Mutating an antibody Fv against ribonuclease VapC

The starting design was an antibody Fv that sat across the bacterial ribonuclease VapC with both chains engaged.

Target: MVLVDTTVWIDLFLGRETPSIYQLENLISNHEDLCTCGLVMTEVLQGISNDAEYRKTLSVLSELLYLPMEQSMFIDASRIYRDLRKKGITIRKTIDCMIASLCLEHGVQLLHSDRDFTFIADLFPLQVHEVQS

Starting design: VH: DVQLQESGPSLVKPSQTLSLTCSVTGDSFRSYQWSWIRKFPGNRLEYMGYVTRYGNTVYNPSLKSRISITRDTSKNQYYLDLNSVTTEDTATYYCANHTFEYWGQGTLVTVSA VL: DIVLTQSPATLSVTPGNSVSLSCRASQSINSRVHWYQQKSHESPRLLIKAADMRESGIPSRFSGSGSGTDFTLSINSVETEDFGMYFCQQFKQNPLTFGGGTKLEIK

A model of the two together, with the target as the first chain:
Amino acid sequence: MVLVDTTVWIDLFLGRETPSIYQLENLISNHEDLCTCGLVMTEVLQGISNDAEYRKTLSVLSELLYLPMEQSMFIDASRIYRDLRKKGITIRKTIDCMIASLCLEHGVQLLHSDRDFTFIADLFPLQVHEVQS
Amino acid sequence: DVQLQESGPSLVKPSQTLSLTCSVTGDSFRSYQWSWIRKFPGNRLEYMGYVTRYGNTVYNPSLKSRISITRDTSKNQYYLDLNSVTTEDTATYYCANHTFEYWGQGTLVTVSA
Amino acid sequence: DIVLTQSPATLSVTPGNSVSLSCRASQSINSRVHWYQQKSHESPRLLIKAADMRESGIPSRFSGSGSGTDFTLSINSVETEDFGMYFCQQFKQNPLTFGGGTKLEIK
């Protein structure tokens, strides 16, 4: 089960060519189990001004397995942020800590292209879906 | 504050299933993964796997055909089942939380005829 | 699997002296290593997480360093309560793996 981070979805929809996009396309073509959460859906959809594109994207994301977020994940996200700061690392987006805590609590892999998740994985056993270069 | 305790039989015969319980008390902390680790004679530690609060599991591939880790959230208990044991499964078995800050005291399980 | 090699297997030291324990990974694990102490008849105790972050309640004489493949646990001015086994453990990938341990004993 793989959760796909916001930036990977956005890069796919913009037609960008990155190692993460290639891996996402492989997961889709192989019918691998993909999942999403409310935070990723919000971040992806809020950036779409064209109504037809918005509806198409919503339809794609709505076919994914949905992982709920509970209070414990938000509390744990704050702990992730604080522990990184004790190591001298400031996460740029608090939402990345929330996505990481969700992945840890559900036991799913994360496909991402954001260095924030690399820093989190240096402190916590976040399962990063590896991307071949 | 947080306490983990392993319980179960101390002697298991070859080919049987080893079944252990991890009981968690005093945890106001929001732990989300519960791990099983074993220590063989000769001080070798092996990570066996974990279960999440949602019942998802990750197992050591070397054990995948024999291991099952489950939970009962109403009892705050986490279970290890290891099938088809041999004398090489003789070890002290520990449970631990996701940060490895809290460990149980360990329980020695001997596999012998 | 990622293999962690600890050396030496046994280290004899007079209390008050300082020691360093080595953990070497078979591939780069960045800083994704924990250190544990285990005394006789006790469970493992987390000392250092993520290579260099001392756990709450651990004396300042314990410190960790290293990145990539080579990691060190240092104990400044060893005390009699410090004798026992020390393990490193990687959390870069499943299965999580432990080193073979270093026994710290009184000279």

All structures and binding outcomes here came from computation, and none was measured. Numbering runs sequentially along each chain. Antibody residues are marked heavy or light, and unmarked residues belong to the target.

Heavy CDR-H2 lay over Ser72, Met73, Glu105 and His106, with heavy Tyr32 alongside and heavy Gln33 hydrogen-bonded to the Leu104 backbone. Light Phe91 rested on the stretch from Asp122 to Pro125, light Arg32 paired with Asp122, and light CDR-L2 reached Lys87.

1. The modeled complex suggested that heavy Y54I/light L96F tightened binding. Heavy Tyr54 had covered Met73, Glu105 and His106, whereas the isoleucine kept only His106. Light Phe96 reached Pro125, where the leucine had found no steady partner. Heavy Thr99 also met Pro125, while heavy Tyr32 lost its packing. Covering that proline may explain the gain, although neither mutation was tested alone. This became the working design.

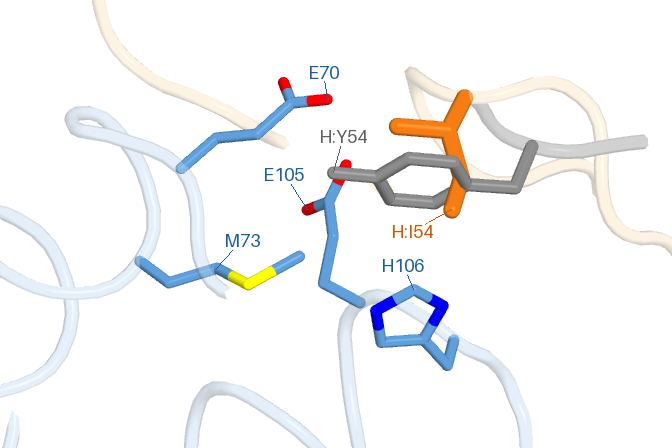
Heavy Y54I near Glu70, Met73, Glu105 and His106, with the old side chain gray, the new one orange and target residues blue. Here and below, any dashes link polar atoms that lie close in one sampled model; the text counts only contacts that most of the models share.

2. After heavy R53P, predicted binding was reduced. The arginine had made a salt bridge to Glu70 and a backbone hydrogen bond with Glu105, while proline merely leaned against Glu105. Having neither a charge nor a backbone NH, it probably suited this acidic patch poorly. The arginine stayed.

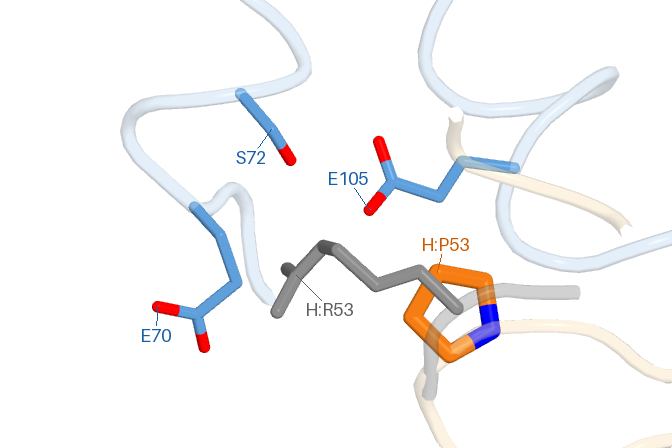
Heavy R53P beside Glu70, Ser72 and Glu105.

3. For heavy Y32P, the computed change in binding was a large increase. The tyrosine in CDR-H1 had by now only grazed Arg79, but proline settled against Glu105. Heavy Arg53 gained packing on Ser72 and Glu105, and heavy Arg30 lost an unfavorable approach to the like-charged Arg79. The compact, rigid residue may have helped the neighboring loops seat themselves. The mutation was carried forward.

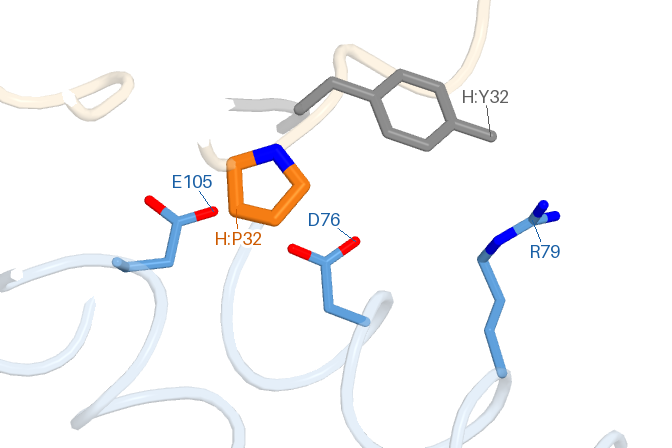
Heavy Y32P with Asp76, Arg79 and Glu105.

4. Relative to the working design, heavy R53L/T99Y made the predicted interaction much weaker. Heavy Thr99 in CDR-H3 had touched Phe124, and tyrosine added contacts with Arg79 and Pro125 and a hydrogen bond to Asp76. Heavy Leu53, however, gave up the arginine's salt bridge to Glu105 and hydrogen bond to Ser72. That loss plausibly outweighed anything the tyrosine offered, and both mutations were dropped.

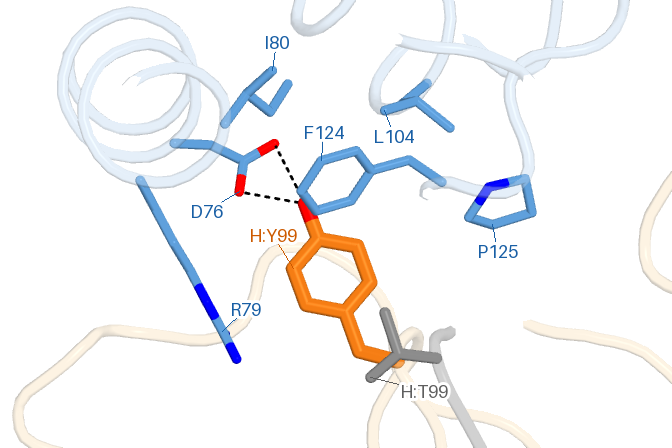
Heavy T99Y among Asp76, Arg79, Phe124 and Pro125.

5. With heavy T52Q, the antibody's predicted hold became far looser. The threonine had lain against Glu105 and hydrogen-bonded to its backbone. The variant could not be placed reliably, so its contacts were unknown, but glutamine may have been too long for such a close approach to the main chain. Threonine was retained.

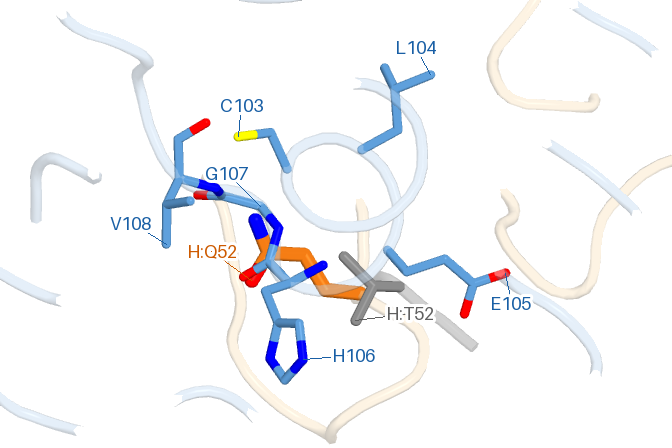
Heavy T52Q, laid onto the earlier design's pose, near Leu104, Glu105, His106 and Gly107.

6. Upon heavy F29K/light N30R, the complex was predicted to form more readily. Heavy Phe29 had rested on Arg79, and the lysine made no lasting contact. Light Asn30 had only brushed Asp122, whereas arginine formed a salt bridge with it and packed against Thr118. Light Arg32 also gained a hydrogen bond to the Thr118 backbone. Added positive charge beside Asp122 seemed the likelier cause, though the mutations were not separated. Both joined the working design.

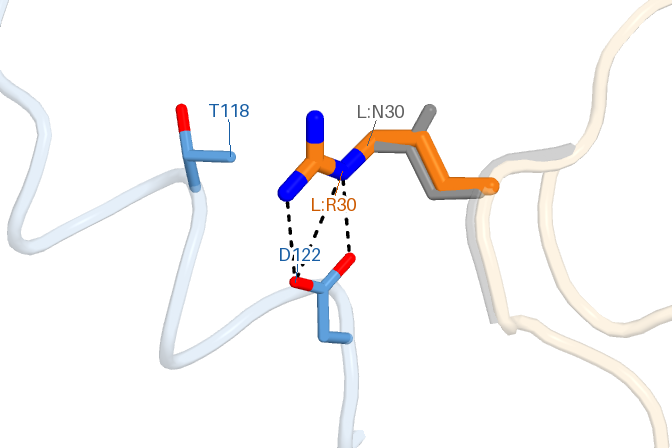
Light N30R beside Thr118 and Asp122.

7. The model suggested that heavy R53L alone loosened binding sharply. The arginine had been bridging Asp76 and Glu105 while lying against Ser72, and leucine scarcely reached the surface. This isolated mutation supported the idea that the acidic patch needed a long, positively charged partner. It was discarded.

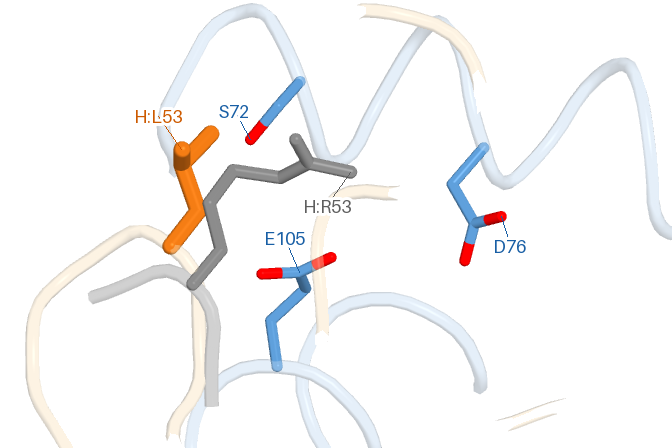
Heavy R53L with Ser72, Asp76 and Glu105.

8. Binding after heavy P32H/light F91I was predicted to be greatly reduced. Histidine kept the proline's contact with Glu105 and added a hydrogen bond to Asp76. In light CDR-L3, the phenylalanine had spanned Asp122, Leu123, Phe124 and Pro125, but isoleucine reached only Phe124. Losing the broad ring was a plausible cause, though removing the proline could also have contributed. Neither mutation was kept.

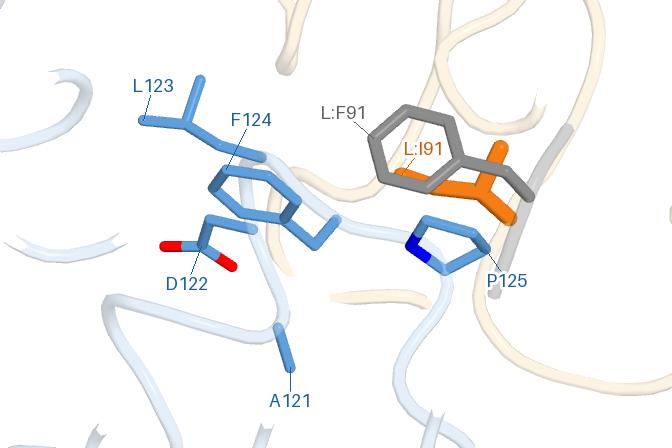
Light F91I beside the stretch from Ala121 to Pro125.

9. For heavy H98E/light N94L, there was essentially no computed change in binding. Heavy His98 had hardly touched the target, while glutamate paired with Arg79 and met Pro125. Light Leu94 kept the backbone hydrogen bond to Gln127 but exchanged the asparagine's side-chain bond for packing. Heavy Arg53 also lost its bridge to Asp76, so gains and losses may have canceled. The working design stood.

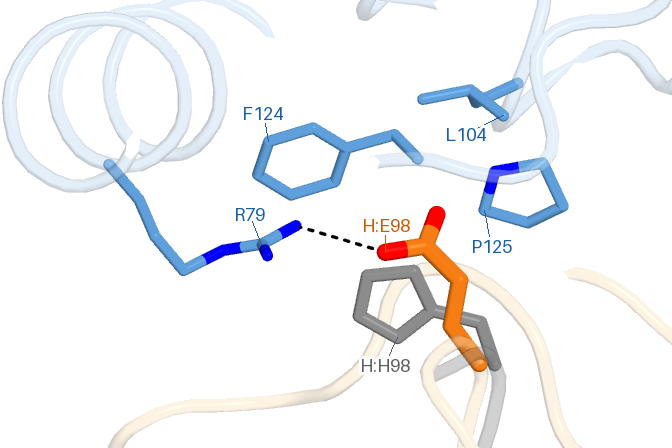
Heavy H98E near Arg79, Leu104, Phe124 and Pro125.

10. Compared with the working design, light A50Y/F91L made the modeled interaction far weaker. Tyrosine, replacing a marginally engaged alanine, covered Asp122 through Phe124 and hydrogen-bonded to the target backbone. Light Leu91, though, held none of the phenylalanine's contacts, and light Phe96 came off Pro125. The new ring apparently could not replace the old one, and may itself have disturbed the packing. The pair was rejected.

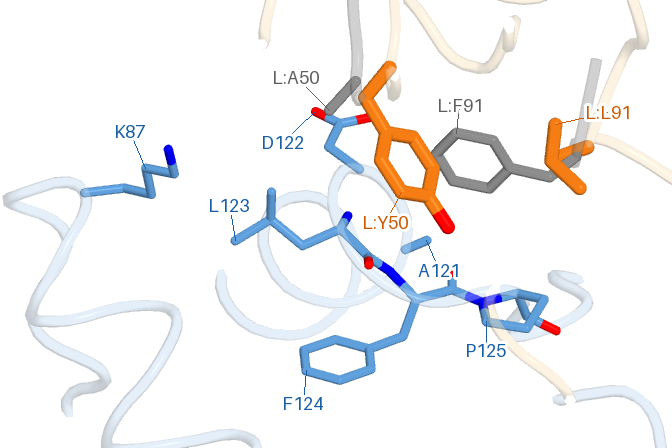
Light A50Y/F91L with Lys87 and Ala121 through Pro125.

11. With heavy I54A/N56D, the predicted hold was neither appreciably tighter nor looser. Heavy Ile54 had by then covered Met73, Glu105 and His106, and alanine traded this for a backbone hydrogen bond to Glu105. Heavy Asp56 still packed against and hydrogen-bonded to His106, whose backbone the asparagine had bound. Heavy Thr52 also gained contact with His106, perhaps compensating for the lost bulk. Neither mutation was adopted.

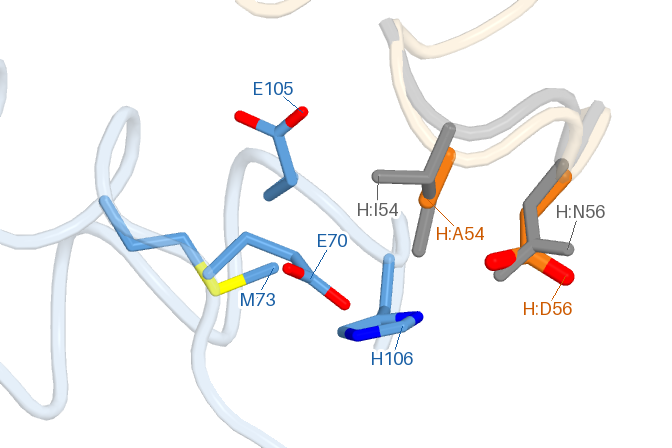
Heavy I54A/N56D near Glu70, Met73, Glu105 and His106.

12. Upon heavy N56H/H98W, the complex was expected to form about as readily. Heavy His56 stayed against His106 but lacked the asparagine's bond to its backbone. Heavy Trp98 reached Ile80, Leu104 and Phe124, a hydrophobic surface its predecessor had left largely unused. The extra packing may only have offset the lost bond, and the working design was unchanged.

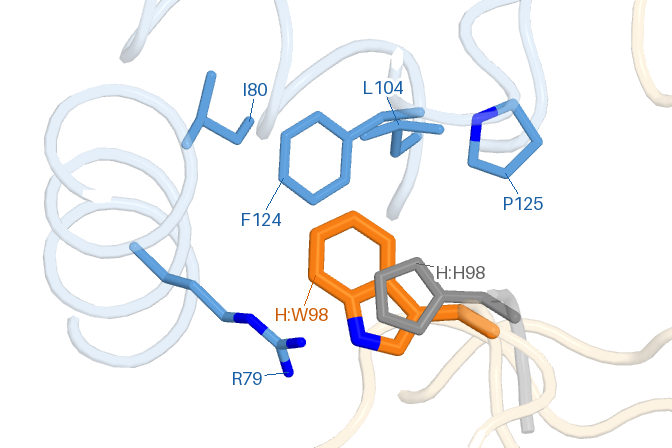
Heavy H98W among Arg79, Ile80, Leu104, Phe124 and Pro125.

13. The modeled complex suggested that heavy R30S left binding about the same. The arginine no longer had a steady partner, and serine only skimmed Asp76 and Arg79. The position appeared peripheral at this stage, and the mutation was not taken up.

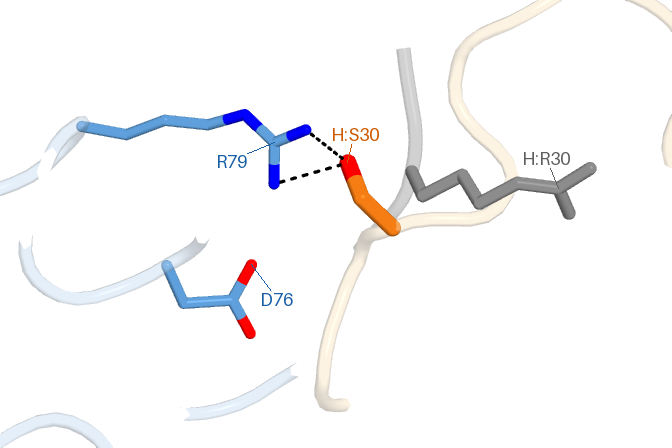
Heavy R30S near Asp76 and Arg79.

14. After light F91E, predicted binding was severely reduced. The phenylalanine had lain across Asp122 through Pro125, and no dependable placement emerged for the variant. A carboxylate would presumably fit badly against nonpolar Leu123, Phe124 and Pro125, especially with acidic Asp122 next door. Phenylalanine remained.

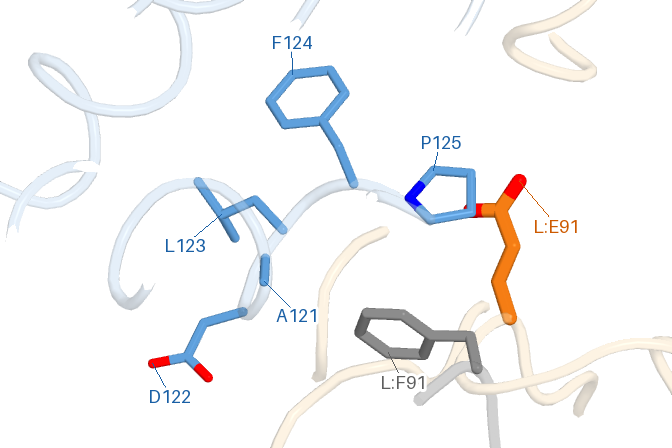
Light F91E with Ala121, Asp122, Leu123, Phe124 and Pro125.

15. For light S31I/K92N, the computed change in binding was negligible. Isoleucine packed against Asp122, which the serine had just grazed, while asparagine lost the lysine's salt bridge to Glu130 and only brushed Gln127. Either the effects balanced or neither mattered much. The pair was left out.

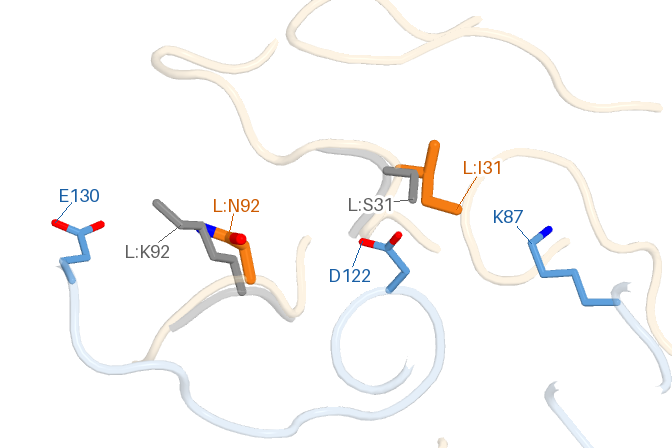
Light S31I/K92N with Lys87, Asp122 and Glu130.

The best design overall emerged from trial 6. It carried heavy F29K/Y32P/Y54I and light N30R/L96F, had a confidently modeled interface, and was predicted to bind far better than the start.

Final design: VH: DVQLQESGPSLVKPSQTLSLTCSVTGDSKRSPQWSWIRKFPGNRLEYMGYVTRIGNTVYNPSLKSRISITRDTSKNQYYLDLNSVTTEDTATYYCANHTFEYWGQGTLVTVSA VL: DIVLTQSPATLSVTPGNSVSLSCRASQSIRSRVHWYQQKSHESPRLLIKAADMRESGIPSRFSGSGSGTDFTLSINSVETEDFGMYFCQQFKQNPFTFGGGTKLEIK

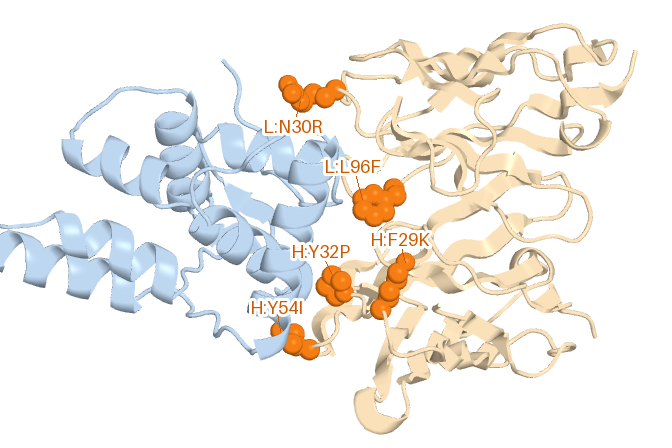
The whole final complex, with the target pale blue, the antibody pale orange and side chains that differ from the start as orange spheres.

The predictions favored a binder that gripped two patches. Around Glu105, they preferred a compact proline at heavy 32, a short, hydrogen-bonding threonine at heavy 52, and arginine at heavy 53 to meet the acidic side chains. Along Asp122 to Pro125, they preferred an aromatic ring at light 91. Phenylalanine at light 96 over Pro125 and arginine at light 30, joining light Arg32 at Asp122, were also favored, although each arrived with a second mutation.

Heavy 30, 54, 56 and 98 and light 31, 92 and 94 tolerated the later substitutions, mostly tried in pairs, without predicted gain. The changes to avoid were removing the charge at heavy 53, lengthening heavy 52 to glutamine, and making light 91 aliphatic or acidic. In these models, new contacts elsewhere never made up for losing heavy Arg53 or light Phe91.